# Shaping an antibody interface against a ferredoxin-type protein

The starting design is an antibody Fv of 240 residues, and how it sits on its target is uncertain. That target is a 4Fe-4S ferredoxin-type domain-containing protein from Aerococcaceae, possibly just one domain of it.

Target sequence: MTQLHVIPEKCIACGKCFLNFPEVFDCNDEGIAFVKKESSPQQQAASERAIHDCPTKAIKWLPSKN

Starting design: VH: QVQLQESGPGLVKPSETLSLTCTVSGGSINKRFQFWGWIRQPPGKGLEWIGSIYHNGFPLYNPSLKSRVTISVDTSKNQFSLKMNSMTAADTAVYYCAREGNKYDRSKKKYVFSYADYWGQGTLVTVSS VL: QSALTQPPSVSGAPGQRVAISCTGSSANIGGYYSVHWYQQLPRTAPKLLIYGNDVRSSGVPDRFSGSQSGTSASLVITGLQPEDEADYFCQSEEDGFIYVVFGTGTKVTVL

The two are predicted to dock like this:
Amino acid sequence: MTQLHVIPEKCIACGKCFLNFPEVFDCNDEGIAFVKKESSPQQQAASERAIHDCPTKAIKWLPSKN
Amino acid sequence: QVQLQESGPGLVKPSETLSLTCTVSGGSINKRFQFWGWIRQPPGKGLEWIGSIYHNGFPLYNPSLKSRVTISVDTSKNQFSLKMNSMTAADTAVYYCAREGNKYDRSKKKYVFSYADYWGQGTLVTVSS
Amino acid sequence: QSALTQPPSVSGAPGQRVAISCTGSSANIGGYYSVHWYQQLPRTAPKLLIYGNDVRSSGVPDRFSGSQSGTSASLVITGLQPEDEADYFCQSEEDGFIYVVFGTGTKVTVL
């Protein structure tokens, strides 16, 4: 299965994803974005928009290690 | 209020490098979620975005110019800079620096980052022998 | 780089209504990307007029209004004044890392 993931090394802490899609993303104290644990199916469109708009393409669907 | 001022030479020889600096006053360049941009306008023509920079130093470039443009930031001086290599007569333009706003857009129900809410006065750069 | 298409010029008499179109594509203007508008008076820097399709910047009179539908946007000036004679540019974002794309510009002439 795949999960939405922010690649921290590519994140520039610009805030576009978690300011516009706070239901999917949050950030740590350094402003590096991460995906909230409790995503819902209704938020898939928001996730795709965030992937599209990320200036560094840090947001991807990646295989879960589970 | 935030003010921006471009500085640098007004005349550049063909093939040489343009170097411009934007000095920001009345506010900090090191503000989260804020981009800083360079835009140019050839005389009598339209506006062309050159690039923007985020406060952590990561730049975004116009793909058509990316190979010869470098934008950088110096937070200790509250400045950001533009270098453009291999200048030609086609690069003769007024060069503006700008602050890109971030505000909640009620019609789109999201934040918008891409609009230039403050502009410098512009500096004419002429490329001539 | 792509540009958003605007009419080169529009004109109107004082008190009239003029409209400036801004036409793009699915790669720029649309449901996700907002359109912004700038006024450029002769020999001055551009000034933000409208952002987010329809929100007036501080100090902008309510005779200026913006709208967006499909892949196009419009700036309307009602009650046209002599001081409105200027160049007007729209702006959006574009897919493919073009964070800022400007329109071709429209000269408004007050007759």

Every structure and outcome here is a computer prediction, with no experiment behind it. Residues are numbered sequentially along each chain, not by an antibody scheme. Each mutant is built on and compared with the template, meaning the best design so far.

## The heavy-chain CDR-H3 and CDR-H2 loops

What is the predicted effect of heavy-chain Phe113 to Tyr on binding? Negative. The substitution adds a hydroxyl to an aromatic ring in CDR-H3. Neither version can be placed reliably on the target, so contacts cannot explain the loss.

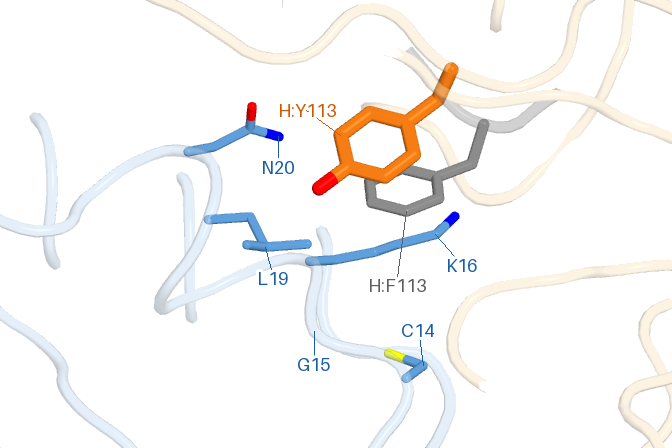
Heavy-chain Phe113 to Tyr, with the old side chain in gray, the new one in orange, and target Cys14, Gly15, Lys16, Leu19 and Asn20 in blue. Dashes in these pictures mark polar contacts in a single prediction; the text goes by what most predictions agree on, which may be fewer bonds.

Is heavy-chain Lys110 to Gln worth synthesizing for tighter binding? Probably not, as predicted binding looks unchanged. In the mutant, this CDR-H3 glutamine rests against target Asn20 and hydrogen-bonds to target Arg49. The lysine's contacts are uncertain, so these may not be gains, and Lys110 stays.

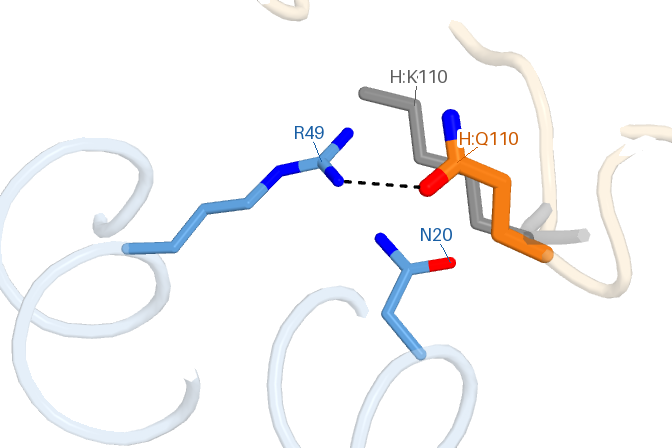
Heavy-chain Lys110 to Gln, with target Asn20 and Arg49.

Does heavy-chain Tyr54 to Asp strengthen, weaken or preserve binding? It weakens it, by this estimate. A large CDR-H2 aromatic gives way to a short, charged side chain, but without a dependable placement for either design, the cause remains open.

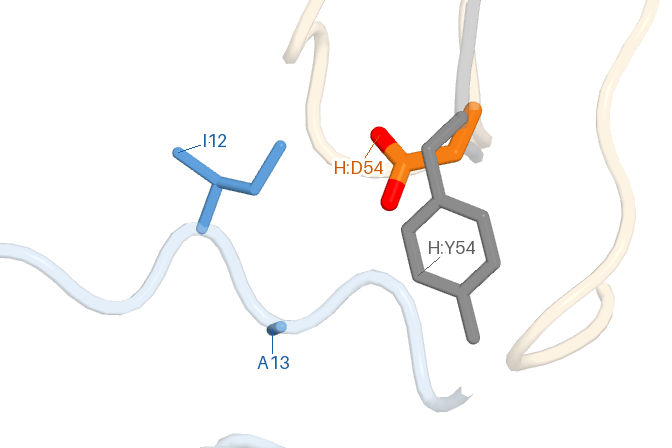
Heavy-chain Tyr54 to Asp, with target Ile12 and Ala13 and the old binder laid onto the new pose.

Is heavy-chain Phe58 to Tyr expected to improve, impair or maintain binding? It likely maintains it. The extra hydroxyl in CDR-H2 seems tolerated, although the docking stays unresolved. The template keeps phenylalanine.

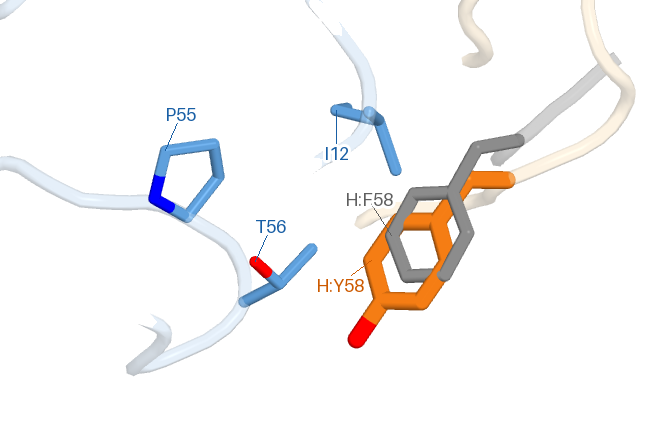
Heavy-chain Phe58 to Tyr, with target Ile12, Pro55 and Thr56.

How does heavy-chain Phe113 to Ser affect computed binding? Negatively. Again there are no trustworthy contacts to compare. Since both small serine and bulky tyrosine fare worse, a reasonable inference is that this position prefers a nonpolar side chain.

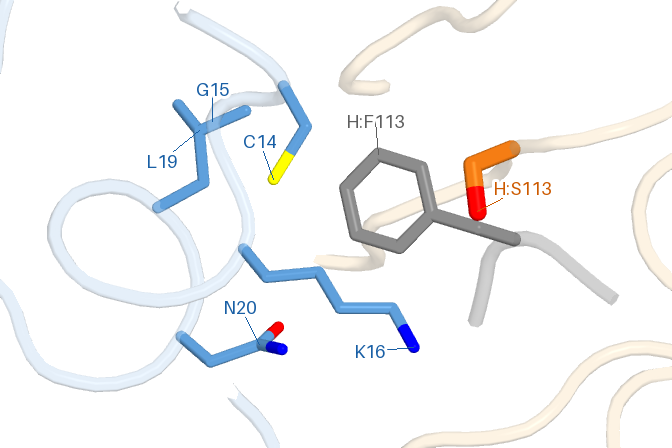
Heavy-chain Phe113 to Ser, with target Gly15, Lys16 and Leu19 among the residues drawn.

Would heavy-chain Leu60 to Trp be worth making to tighten binding? No, it is predicted to bind worse. Tryptophan adds considerable bulk to CDR-H2, but neither complex is defined well enough to show whether crowding is responsible. The starting design remains the template.

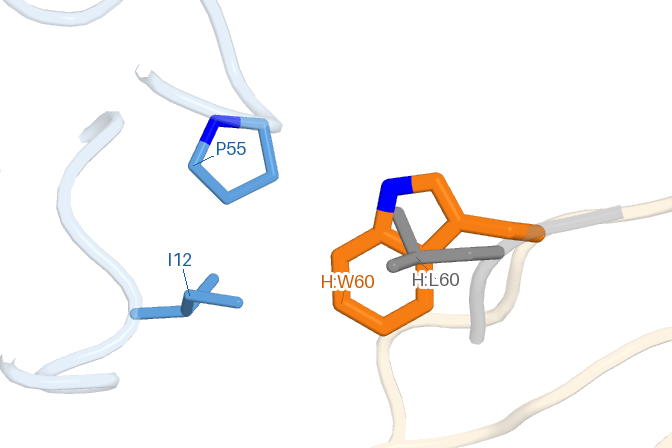
Heavy-chain Leu60 to Trp, with target Ile12 and Pro55.

## The light-chain loops and CDR-H1

By the best estimate, does light-chain Tyr32 to Gly strengthen, weaken or preserve binding? It is predicted to strengthen it, and this mutant becomes the template. The previously uncertain complex now has a readable arrangement, with the CDR-L1 glycine just grazing target His52. So faint a contact hardly explains the gain. Removing the ring may relieve an obstruction, or glycine may let the loop bend differently.

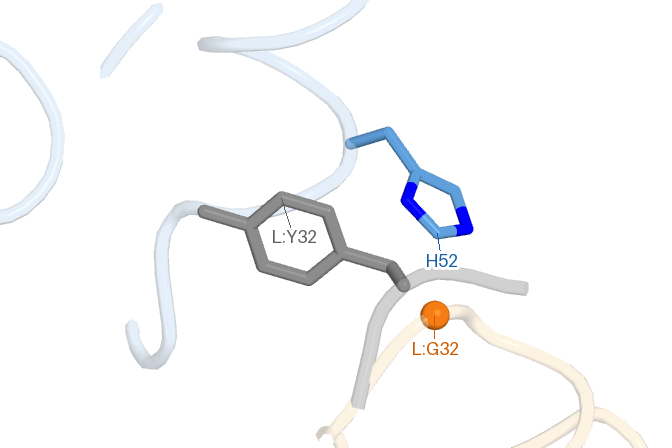
Light-chain Tyr32 to Gly, with target His52 and the old binder laid onto the new pose.

Should heavy-chain Phe35 to Leu improve, impair or maintain binding? It likely maintains it, according to the prediction, so Phe35 stays. This CDR-H1 ring lies against target Ile12, Ala13 and Cys14, whereas leucine finds no consistent partner and the antibody shifts.

Heavy-chain Arg32 gains a hydrogen bond to the backbone of target Asp29 and contact with target Glu30, while heavy-chain Tyr54 moves from target Ala13 to Ile12. Heavy-chain Leu60 loses target Ile12, and heavy-chain Tyr111 stops leaning on target Asn20. These changes appear to cancel out.

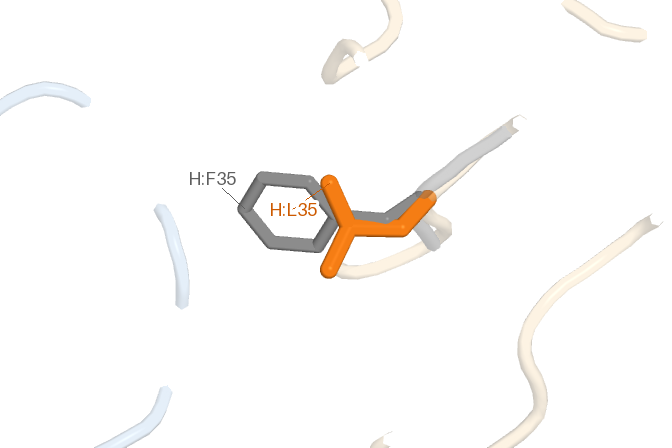
Heavy-chain Phe35 to Leu, with the old binder laid onto the new pose and no target residue close enough to draw.

What effect does light-chain Glu93 to Tyr have on predicted binding? A strongly negative one. The CDR-L3 glutamate forms a salt bridge with target Lys16, and the mutant has no reliable position on the target. Losing the charge pair is a plausible cause, though tyrosine's bulk may also contribute.

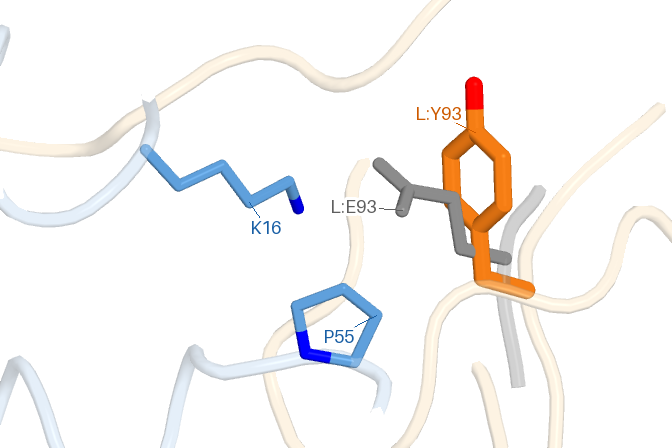
Light-chain Glu93 to Tyr, with target Lys16 and Pro55 and the mutant laid onto the template's pose.

Does light-chain Tyr33 to Phe merit synthesis if the goal is tighter binding? Likely yes: predicted binding improves, and the substitution joins light-chain Gly32 in the template. The CDR-L1 tyrosine only skims target Lys16, Asp53, Cys54 and Pro55, while phenylalanine settles against His52 and Asp53 in a target helix. Burying a hydroxyl without a partner is costly, so its removal may let the ring sit closer.

Elsewhere, the backbone of light-chain Gly31 gains a hydrogen bond to target Arg49, and heavy-chain Phe58 meets target Ile32. Heavy-chain Tyr111 loses its packing against target Asn20.

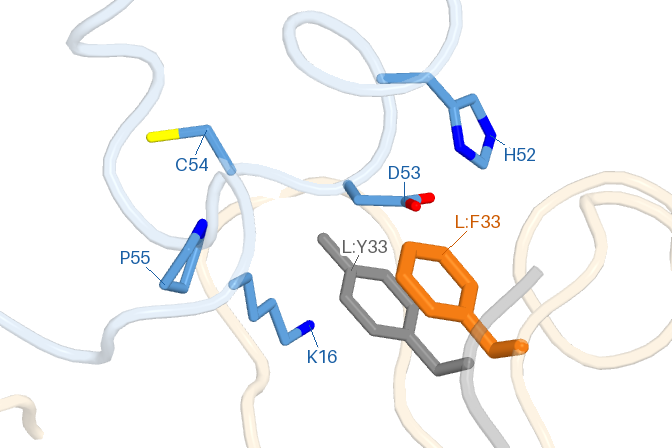
Light-chain Tyr33 to Phe, with target Lys16, His52, Asp53, Cys54 and Pro55.

## Heavy-chain loops facing target Ile12 through Asn20

On this template, does heavy-chain Leu60 to Trp strengthen, weaken or preserve binding? It weakens it greatly, by this estimate. Leucine makes a hydrophobic contact with target Ile12, and with tryptophan the docking becomes uncertain. Tryptophan has now fared worse in two backgrounds, suggesting that the site has little room for it.

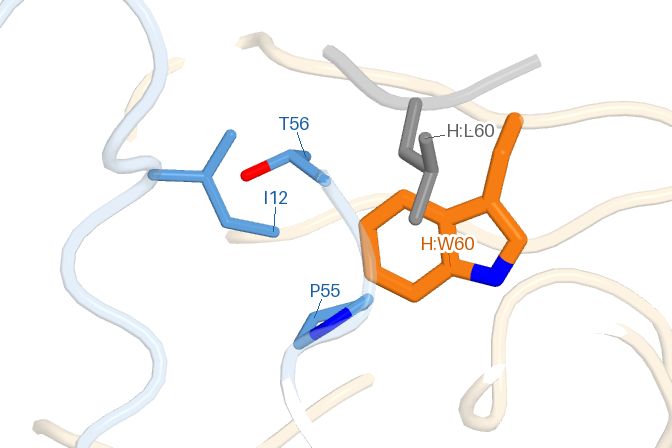
Heavy-chain Leu60 to Trp, with target Ile12, Pro55 and Thr56.

Is heavy-chain Tyr111 to Val predicted to improve, impair or maintain binding? It likely impairs it severely. The CDR-H3 tyrosine lies against target Leu19 and uses its backbone to hydrogen-bond to target Asn20, while the mutant cannot be placed with confidence. Valine keeps the backbone atoms, but its short, branched side chain may fall short of Leu19 or distort the loop.

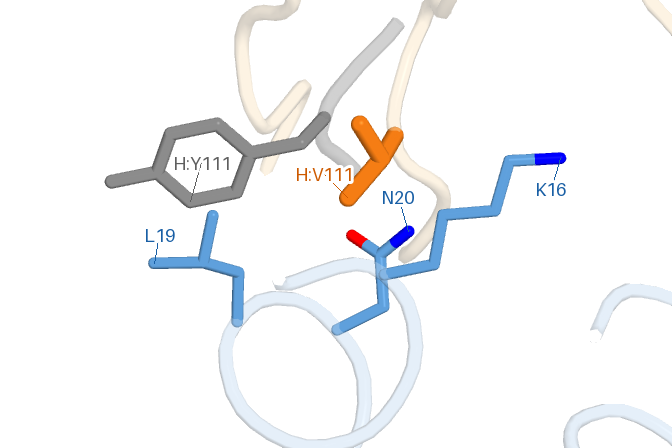
Heavy-chain Tyr111 to Val, with target Lys16, Leu19 and Asn20 and the mutant laid onto the template's pose.

What is the computed effect of heavy-chain Lys110 to Asn? Negative. Lysine only brushes target Asn20, whereas asparagine sits against it and forms a hydrogen bond. Meanwhile, heavy-chain Phe58 loses target Ile32. The local contacts do not explain the decline. As with glutamine earlier, a hydrogen bond from this position brings no overall benefit.

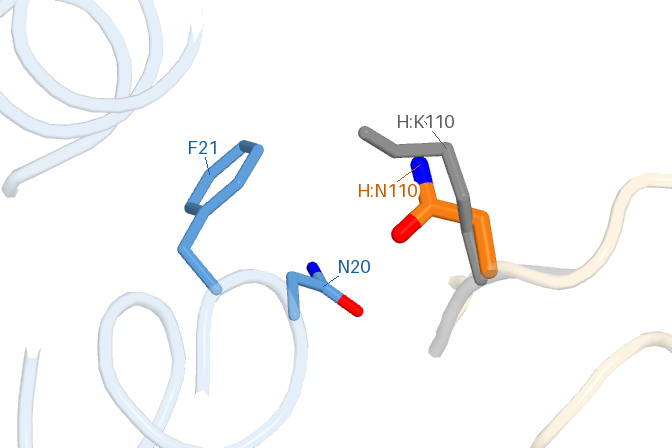
Heavy-chain Lys110 to Asn, with target Asn20 and Phe21.

Is heavy-chain Phe113 to Tyr worth synthesizing on the current template? No, it is expected to bind far worse. Phenylalanine now visibly covers target Gly15, Lys16 and Leu19, and adding the hydroxyl leaves the complex unresolved. A snug, nonpolar site would fit every result here, with tyrosine pushing a polar group into it and serine leaving it unfilled.

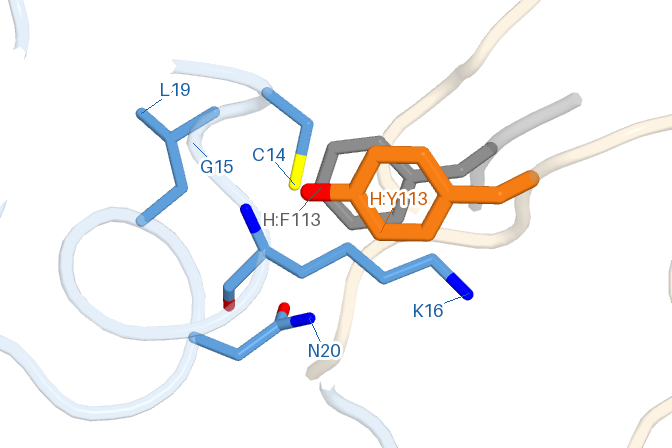
Heavy-chain Phe113 to Tyr, with target Cys14, Gly15, Lys16, Leu19 and Asn20.

Does heavy-chain Phe35 to Leu strengthen, weaken or preserve binding on the current template? It strengthens it, by this estimate, and is carried forward. Leucine keeps the ring's contacts with target Ile12 and Cys14 but gives up Ala13. Heavy-chain Tyr54 gains contact with target Ile12 and a hydrogen bond to the backbone of target Glu30. Heavy-chain Phe58 trades target Ile32 for Glu9, and light-chain Gly31 loses a backbone hydrogen bond to target His52.

The smaller side chain may let CDR-H2 settle more favorably. This substitution was neutral before light-chain Phe33 arrived, so its value appears to depend on the other chain.

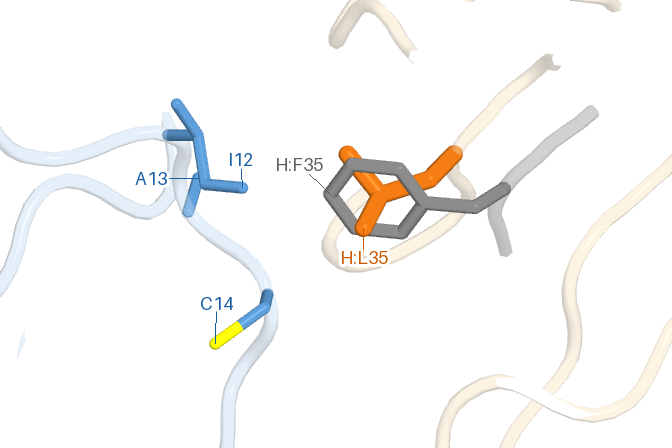
Heavy-chain Phe35 to Leu, with target Ile12, Ala13 and Cys14.

## The middle of CDR-H2 and CDR-H3

Is heavy-chain Asn56 to His expected to improve, impair or maintain binding? It likely impairs it, by a wide margin. The CDR-H2 asparagine has no lasting contact with the target, whereas histidine touches target Ile12 and hydrogen-bonds to its backbone. However, heavy-chain Phe33 loses target Cys27, heavy-chain Leu35 loses target Ile12, and heavy-chain Tyr54 moves from target Ala13 to Cys14. The new ring seems to make its contacts at its neighbors' expense.

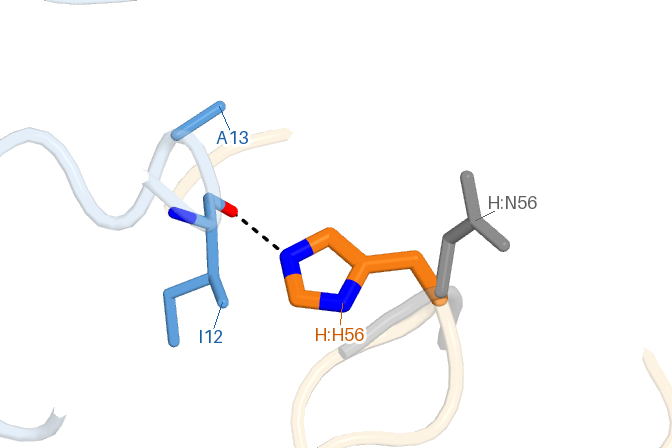
Heavy-chain Asn56 to His, with target Ile12 and Ala13 and the old binder laid onto the new pose.

What is the predicted effect of heavy-chain Phe58 to Arg? Positive, and arginine enters the template. It retains the ring's contacts with target Glu9, Lys10 and Ile12 and adds hydrogen bonds to the backbone of target Pro8, Glu9 and Cys11. Arginine's long stem can supply packing while its tip donates hydrogen bonds to carbonyl oxygens, which are often exposed at the end of a helix. That combination plausibly explains the gain, which tyrosine did not deliver on the starting design.

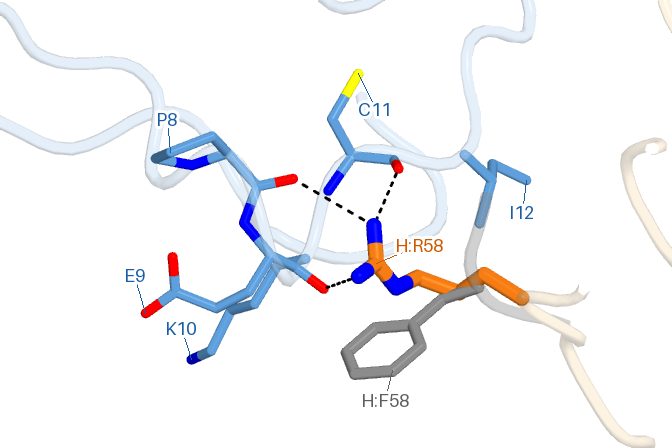
Heavy-chain Phe58 to Arg, with target Pro8, Glu9, Lys10, Cys11 and Ile12.

Is heavy-chain Lys108 to Arg worth making for tighter binding? Probably not, since computed binding looks unchanged. Neither side chain at this CDR-H3 position consistently reaches the target, and both carry a positive charge. Lysine stays.

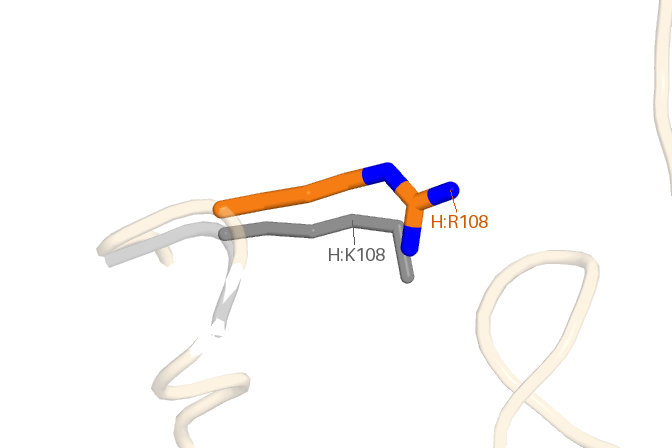
Heavy-chain Lys108 to Arg, with no target residue close enough to draw.

## The whole interface

The best design combines light-chain Tyr32 to Gly and Tyr33 to Phe with heavy-chain Phe35 to Leu and Phe58 to Arg. It is predicted to bind far better than the starting design, with moderate confidence in the modelled interface.

Final design: VH: QVQLQESGPGLVKPSETLSLTCTVSGGSINKRFQLWGWIRQPPGKGLEWIGSIYHNGRPLYNPSLKSRVTISVDTSKNQFSLKMNSMTAADTAVYYCAREGNKYDRSKKKYVFSYADYWGQGTLVTVSS VL: QSALTQPPSVSGAPGQRVAISCTGSSANIGGGFSVHWYQQLPRTAPKLLIYGNDVRSSGVPDRFSGSQSGTSASLVITGLQPEDEADYFCQSEEDGFIYVVFGTGTKVTVL

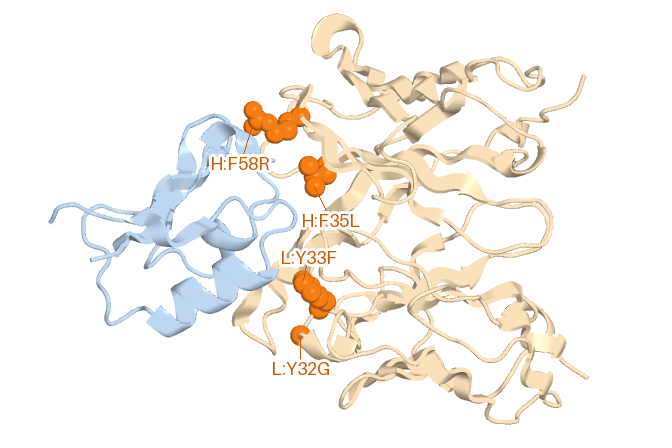
The whole final complex, with the target in pale blue, the binder in pale orange, and the side chains that differ from the start as orange spheres.

The predictions favor closely fitted hydrophobic contacts along target Ile12 through Leu19. Heavy-chain Leu35, Tyr54 and Leu60 gather around target Ile12, while heavy-chain Phe33, Tyr111 and Phe113 bring aromatic rings to target Leu19. Heavy-chain Phe33 also reaches target Cys14, Phe18 and Cys27, though no mutant tests its importance.

Around this patch, they favor polar side chains with specific partners: arginine at heavy-chain 58 for the target backbone near Glu9, and glutamate at light-chain 93 for target Lys16. Facing target Arg49, His52 and Asp53, they prefer glycine at light-chain 32, whose backbone bonds to that arginine, and phenylalanine at light-chain 33. Light-chain Phe97 and Tyr99, also untested, cover target Pro55 through Lys57.

The predictions argue against tryptophan at heavy-chain 60, histidine at 56, asparagine at 110 and hydroxyl-bearing side chains at 113. They also disfavor trading heavy-chain Tyr54 for aspartate, heavy-chain Tyr111 for valine, or light-chain Glu93 for tyrosine. A new hydrogen bond appears most useful against this target when the surrounding packing stays intact.